# Fitting a minibinder to a bacterial CYTH domain protein

An isoleucine on one of the target's helices lies at the heart of this site, where two helices of the starting binder converge on it. The target is a bacterial CYTH domain-containing protein, and the binder is a 94-residue minibinder.

Target sequence: MLEIEKRGFLTEKQYNHLLYFLEKNGESLGADDKDVVYYIYPDKLLKAVHNISKGDAKISLKMNKIGTGSVFPETEVFFLEDDFDKIKLIIGEIAKPDKVMEGIQKRKNFIYKDCEFAIKWSKEWNYHFEIEILVKNKNEVNNAEKKLEIIAEELGIKILTENELKEFTKKAEERATKDSSKDTS

Starting binder sequence: GEEEAREAFEELLELMSPEDQERMQQYMEIEDDDYRSVAFAPEAARMYYEQAETPEEGDAKLAALLDALENQSPGDQLIYILASLKEAAEEAAS

Predicted starting complex, target first:
Amino acid sequence: MLEIEKRGFLTEKQYNHLLYFLEKNGESLGADDKDVVYYIYPDKLLKAVHNISKGDAKISLKMNKIGTGSVFPETEVFFLEDDFDKIKLIIGEIAKPDKVMEGIQKRKNFIYKDCEFAIKWSKEWNYHFEIEILVKNKNEVNNAEKKLEIIAEELGIKILTENELKEFTKKAEERATKDSSKDTS
Amino acid sequence: GEEEAREAFEELLELMSPEDQERMQQYMEIEDDDYRSVAFAPEAARMYYEQAETPEEGDAKLAALLDALENQSPGDQLIYILASLKEAAEEAAS
Repeated sequence: MLEIEKRGFLTEKQYNHLLYFLEKNGESLGADDKDVVYYIYPDKLLKAVHNISKGDAKISLKMNKIGTGSVFPETEVFFLEDDFDKIKLIIGEIAKPDKVMEGIQKRKNFIYKDCEFAIKWSKEWNYHFEIEILVKNKNEVNNAEKKLEIIAEELGIKILTENELKEFTKKAEERATKDSSKDTS
Repeated sequence: GEEEAREAFEELLELMSPEDQERMQQYMEIEDDDYRSVAFAPEAARMYYEQAETPEEGDAKLAALLDALENQSPGDQLIYILASLKEAAEEAAS
């Protein structure tokens, strides 16, 4: 299965309208709202995530690549929702991060015309959306991309070009990681 | 060091269900010392609160654990956490 995904920005007005439209005309897949705590170190990023919508908690570790030869996958450990505050206390006392940041990430998911929509907000990305289709093989990719463009045009939303998406994603990740790793007292 | 942590881990596993054993094995495979301790410590905290007669008893045990871990190396922290988990598991079995 191949995933064809497109993203775009929304004004607040477009965001509210699109949510209302999809609630009425699509199939709701629920929310995926999260409270994310970033624990920032010189060579790694540790996250504690409370999924408010699903009622769980997790820790996630991503190692920064330093020098040559070592790549560490992201490791996730799941906990009960009720443990989230204790997890935060433990990390702060045991691992002693350089900086701590916390932020809300909002997401509501839908199916509309066989496409998956995620209608999203966060401080770094502001109002935005993702739309995707799964296809079985490469022969279907061009038709799937055309379908997504047609649906976006019908909904009055704009899909970012691949270059625009790469540039924005890079900047958003740099702000969430590098700017947050600097501590000013 | 690492041999001592592995011995403590093996003893802990003998007290755990198959599901808990699988989860704990995944924690032990974590290469980063800080993250490994951060994975194990909440398990100890959970047992403290499950066994406590009052929330204050759980709070006291967690505070004592964190105080004991202060200023220890990551390797020594792991050994202490594993020993604390084993002690809590032994008490639950009695």

That isoleucine is target I90. It shares a helical stretch with D83, K86 and I94, beside strands carrying K44, L46, I59, L61, T75, V77 and F79. All structures and effects described here come from a structural model, so they are plausible predictions that no experiment has checked.

Every replacement is made in the binder. Each design is built on and compared with the reference, the best design up to that point.

## 1. A39K, A41V and P42S

Q: In the binder's third helix, A39 grazes target V77 and F79, A41 rests on target I90, and P42 touches target F79 and I90. What follows from A39K, A41V and P42S together?

A: Predicted affinity is much lower, and the starting design remains the reference. No reliable bound arrangement emerges. Adding charge, bulk and polarity against a hydrophobic surface may be responsible, but the individual effects cannot be separated.

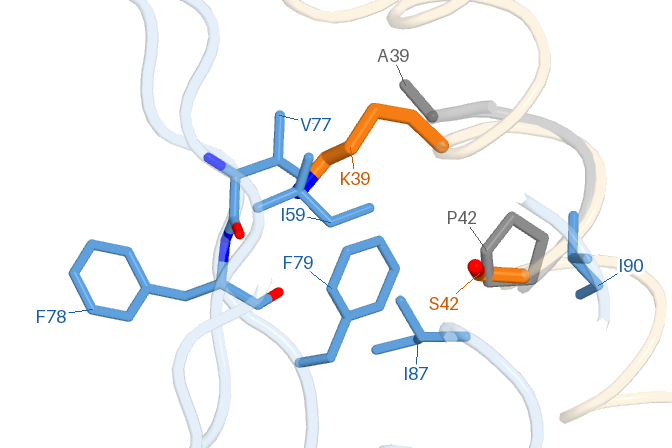
P42S and A39K, overlaid on the earlier pose near target V77, F79 and I90, with old side chains gray, new ones orange and target residues blue. Only one of the repeated predictions is pictured each time, with dashes for its possible hydrogen bonds; the text follows the consensus of the predictions, so the two can differ.

## 2. D34Q, A41K and Y49D

Q: Along the same helix, D34 forms a salt bridge with target K44, A41 meets target I90, and Y49 lies against target K86. How do D34Q, A41K and Y49D fare?

A: This design is predicted to bind far more weakly and is set aside. The model cannot place it with confidence. Losing an ion pair, crowding I90 with a lysine and removing an aromatic ring could each contribute.

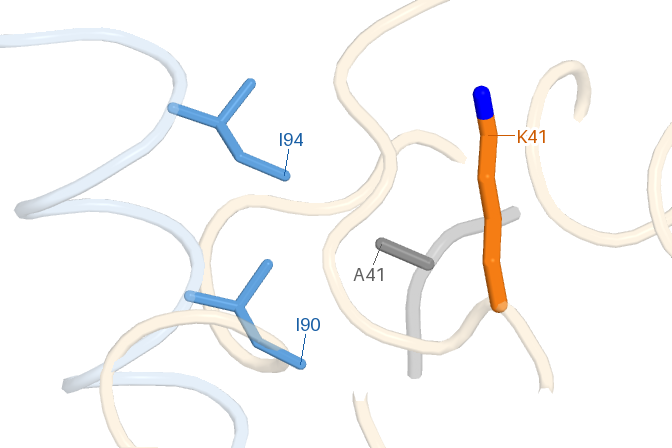
A41K, overlaid on the earlier pose beside target I90 and I94.

## 3. R6E, Y35F and S37I

Q: Binder R6, in the first helix, has no lasting target contact. Y35 sits among target L46, I59, L61 and T75, hydrogen bonding to the backbone of I59 and T75, while S37 brushes target I94. What do R6E, Y35F and S37I do?

A: Predicted affinity is higher, and all three replacements enter the reference. F35 gives up the hydrogen bonds but keeps the packing and adds target V77. I37 settles against target I94, and E6 stays out of contact. Elsewhere, binder D34 reaches target A95 and binder E70 pairs with target K96. Better hydrophobic matching is a likely reason, though no single replacement can take the credit.

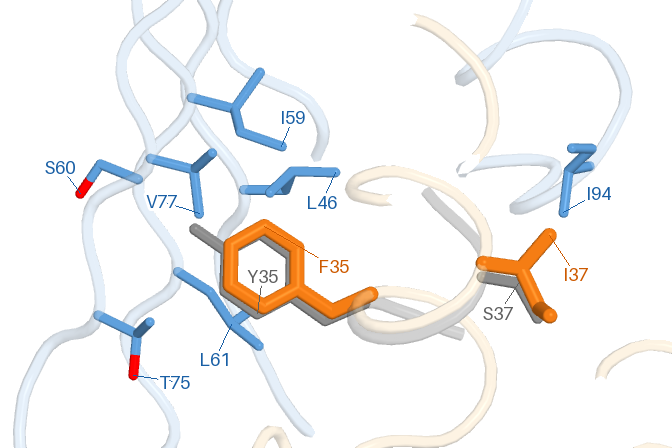
Y35F and S37I with target L46, I59, L61, T75, V77 and I94.

## 4. R46D

Q: Binder R46, farther along the third helix, makes a salt bridge with target D83. What happens when R46D reverses its charge?

A: The design is predicted to bind more tightly and becomes the reference. D46 forms a salt bridge with target K86, despite lying near the like-charged D83. Binder V38 also gains contact with target I90 and I94, while binder P42 leaves target I87. The lysine may be the better partner here, enough to outweigh some repulsion.

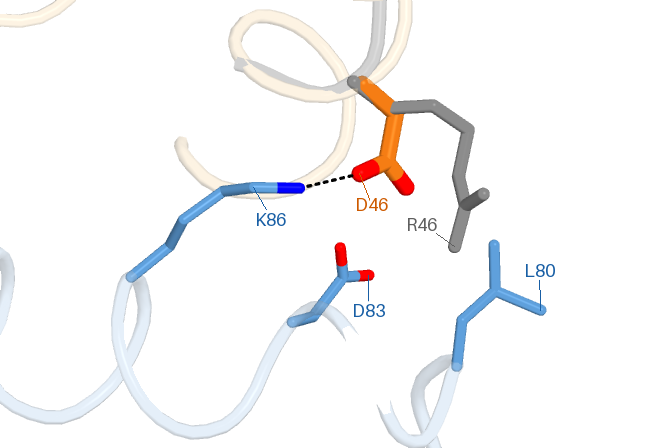
R46D with target L80, D83 and K86.

## 5. D46N

Q: Binder D46 now pairs with target K86 while sitting close to target D83. How does D46N, similar in shape but neutral, compare?

A: Predicted affinity is lower, so D46 stays. N46 only skims target L80 and D83, and the salt bridge is gone. Binder P42 regains target I87, but V38 loses target I90. The attraction to K86 appears to be worth more than relief from D83.

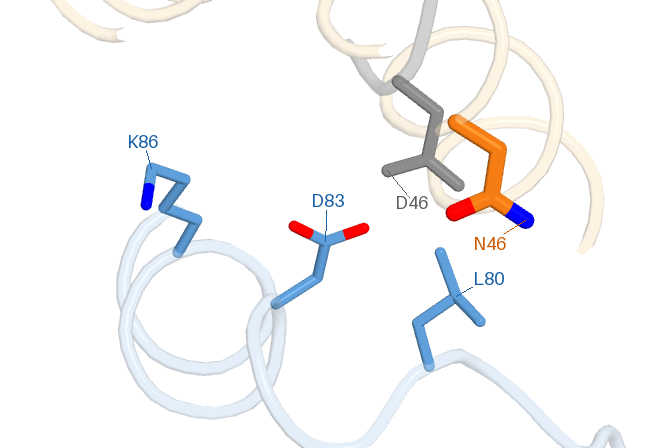
D46N with target L80, D83 and K86.

## 6. I37D

Q: Binder I37 leans on target I94, one isoleucine against another. What is the effect of I37D?

A: Predicted affinity is far lower, and I37 is kept. No dependable pose is found. A carboxylate probably pays to shed water beside I94 and receives no compensating interaction from that hydrocarbon side chain.

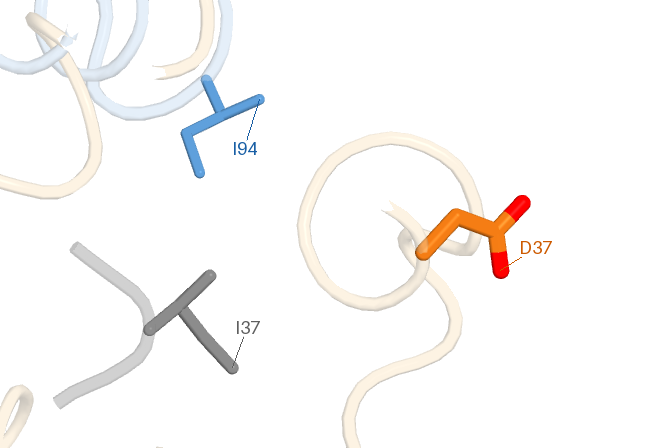
I37D, overlaid on the earlier pose next to target I94.

## 7. F35D

Q: The ring of binder F35 nestles among target L46, I59, L61, T75 and V77. What does F35D do there?

A: The design is predicted to bind much more weakly, leaving the reference unchanged. Its placement on the target becomes uncertain. Aspartate likely leaves much of this largely nonpolar pocket empty while bringing a charge into it.

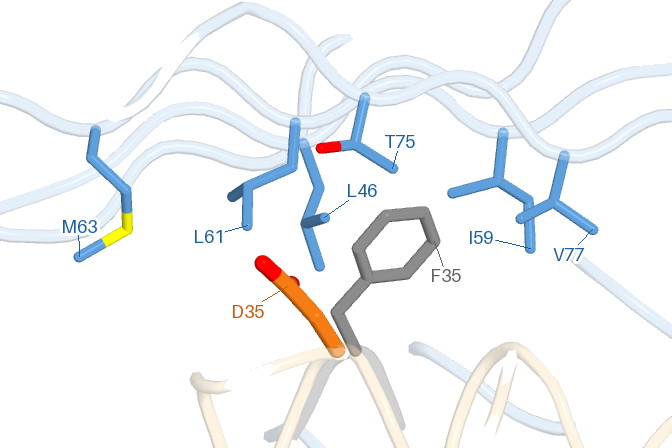
F35D, overlaid on the earlier pose among target L46, I59, L61, T75 and V77.

## 8. F35D, D46Q and L66F

Q: Binder F35 fills the pocket on the target's strands, and D46 pairs with target K86. L66, in the fourth helix, contacts target L89, I90, E93 and I94. What comes of combining F35D, D46Q and L66F?

A: Again predicted affinity is much lower, with no trustworthy pose, and none of the replacements is retained. F35D does this by itself, so the result says little about the other two.

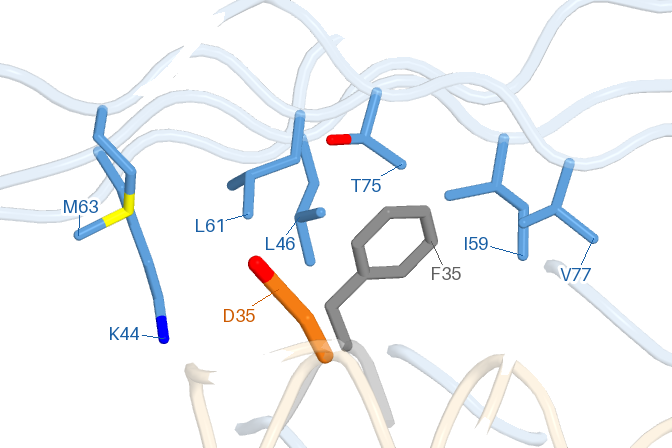
F35D, overlaid on the earlier pose near target L46, I59, L61, T75 and V77.

## 9. I37L

Q: Binder I37 touches target I94. How does I37L, which keeps the atoms but moves the branch point, perform?

A: It is predicted to bind more weakly, so isoleucine remains. L37 still meets I94, but the neighbors adjust. Binder V38 trades target I90 for I59, L62 gains target K86, and D46 loses its salt bridge. Side-chain shape at position 37 may influence how the whole helix seats.

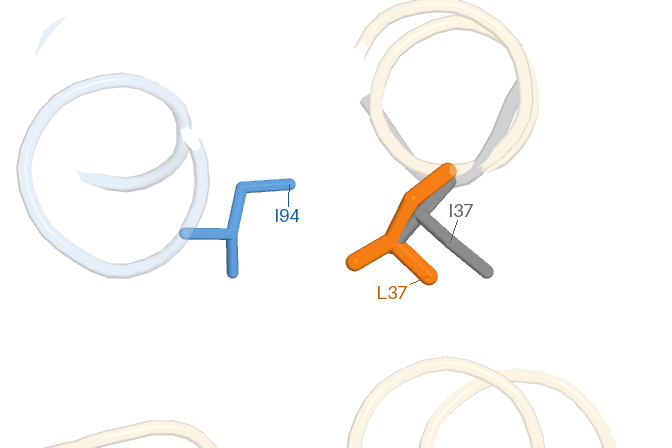
I37L beside target I94.

## 10. D34Y

Q: Near the start of the third helix, binder D34 pairs with target K44 and touches target A95. What does D34Y bring?

A: Predicted affinity is much lower, and D34 is retained. Y34 lies against target I94 instead, and the binder shifts. Binder V38 and P42 both lose target I90, and D46 parts from target K86, although new contacts form with target L80 and I87. The pairing with K44 probably helps hold the helix in register, and the bulky ring may also displace it.

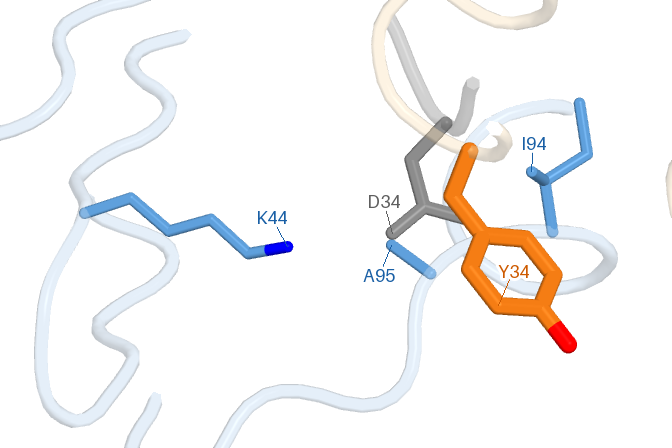
D34Y with target K44, I94 and A95.

## 11. F35M

Q: Binder F35 presents a rigid ring to target L46, I59, L61, T75 and V77. How does the flexible side chain of F35M compare?

A: Predicted affinity is about the same, and the reference keeps F35. M35 reaches the same residues plus target S60 and E76, while binder V38 exchanges target I94 for I59. The pocket seems to need nonpolar bulk more than it needs an aromatic ring.

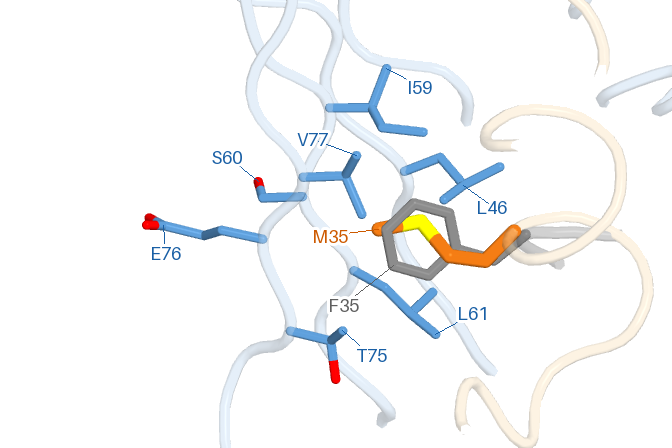
F35M among target L46, I59, S60, L61, T75, E76 and V77.

## 12. F35Q, A45I and E70I

Q: Binder F35 occupies the strand pocket, and A45 just reaches target K86. E70, in a loop, forms a salt bridge with target K96 near the like-charged target E93. What results from F35Q, A45I and E70I?

A: The combination is predicted to bind far more weakly and is dropped. The model finds no convincing arrangement. A polar amide in the pocket is a plausible cause, but crowding at position 45 or losing the K96 pairing could matter too.

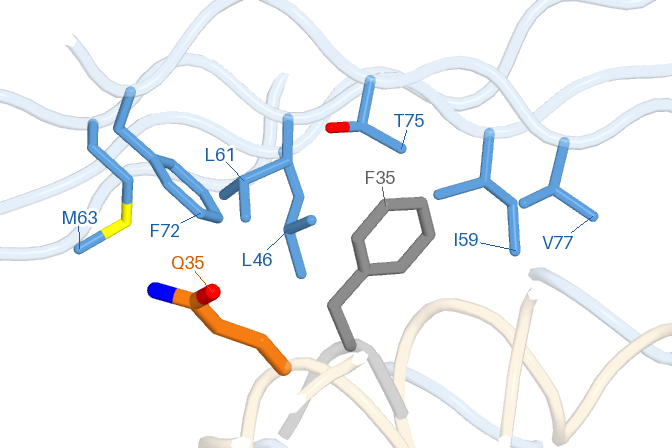
F35Q, overlaid on the earlier pose among target L46, I59, L61, T75 and V77.

## 13. Y27R

Q: Binder Y27, in the second helix, rests against target V77. What does Y27R change?

A: Predicted affinity is essentially unchanged, so Y27 stays. R27 still contacts V77 and adds a hydrogen bond to the backbone of target F78, while binder P42 picks up target I87. Arginine's long aliphatic stem may stand in for the ring, with the new bond bringing no net benefit.

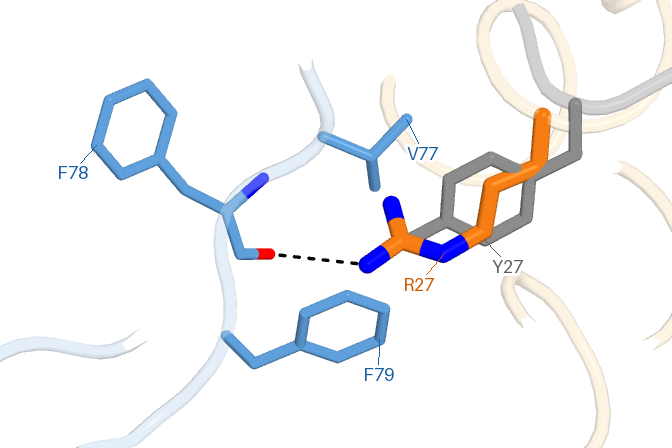
Y27R with target V77, F78 and F79.

## 14. D46Q

Q: Binder D46 lies near target D83 and is paired with target K86. What does the longer, neutral side chain of D46Q do on its own?

A: Lower predicted affinity leaves D46 in place. Q46 merely grazes target L80 and makes no salt bridge. Binder V38 also loses target I94, and E70 loses its pairing with target K96. As with asparagine, the missing negative charge is the likely explanation.

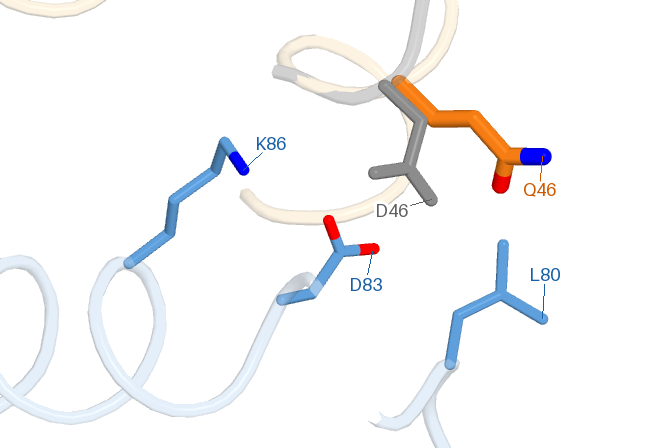
D46Q with target L80, D83 and K86.

## 15. F35D, V38R and L66F

Q: Binder F35 sits in the strand pocket, V38 contacts target I90, I91 and I94, and L66 lies along target L89, I90, E93 and I94. How do F35D, V38R and L66F fare together?

A: The design is predicted to bind much more weakly, and the reference stands. No pose is well supported. Arginine looks ill suited to a cluster of isoleucines, but F35D alone is enough for this outcome, so V38R and L66F cannot be judged.

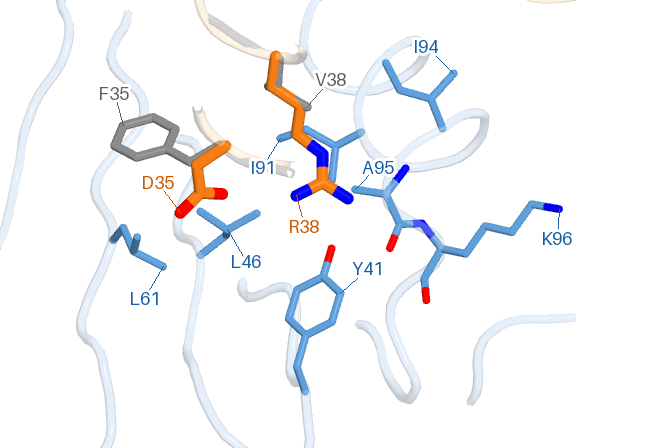
F35D and V38R, overlaid on the earlier pose near target L46, L61, I91 and I94.

## 16. P42V

Q: Binder P42, within the third helix, touches target F79 and I90. What follows from P42V?

A: Predicted affinity is higher, and V42 joins the reference. Valine keeps both contacts and extends to target D83 and I87, while binder L62 gains contact with target I90. Its branched side chain probably fills this hydrophobic corner better. It also restores the backbone NH that proline lacks, which may steady the helix.

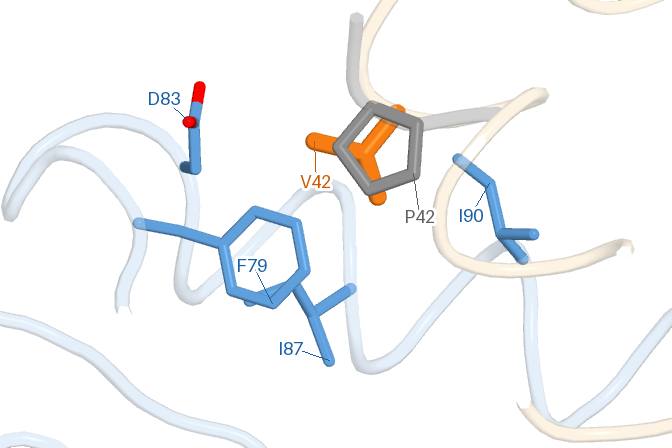
P42V with target F79, D83, I87 and I90.

## The resulting binder

The best design overall is design 16, which carries R6E, Y35F, S37I, P42V and R46D. It is predicted to bind far more tightly than the starting design, and its interface is modelled with confidence.

Final binder sequence: GEEEAEEAFEELLELMSPEDQERMQQYMEIEDDDFRIVAFAVEAADMYYEQAETPEEGDAKLAALLDALENQSPGDQLIYILASLKEAAEEAAS

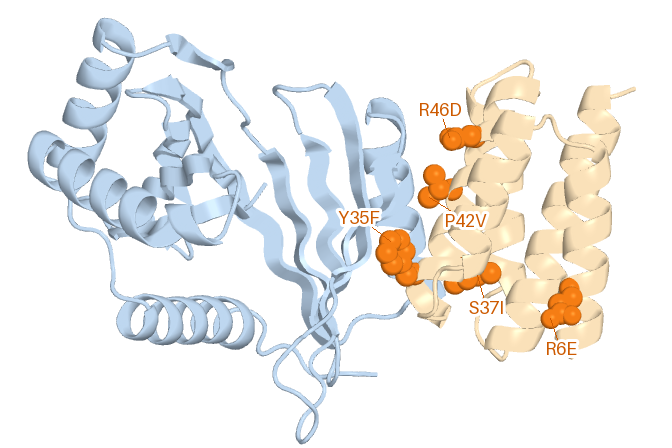
The final complex, with the target pale blue, the binder pale orange and side chains that differ from the start as orange spheres.

## What this target wants

The predictions favor a hydrophobic core carried mainly by the binder's third helix. Position 35 suits a large nonpolar side chain, phenylalanine or methionine, in the pocket around target L46, I59, L61, T75 and V77. Position 37 favors isoleucine over leucine against target I94, and position 42 favors valine over proline among target F79, I87 and I90. Binder V38, A41, L62, L66 and L69 complete the cover over target I90 and I94, though none is tested alone. Position 27 accepts tyrosine or arginine.

Around that core, the predictions favor acidic side chains facing the target's lysines: binder D34 at K44 and D46 at K86, with D32 and E70 also pairing with K44 and K96 in the final model. They disfavor aspartate at 35 or 37, tyrosine at 34, and arginine or a neutral amide in place of the aspartate at 46.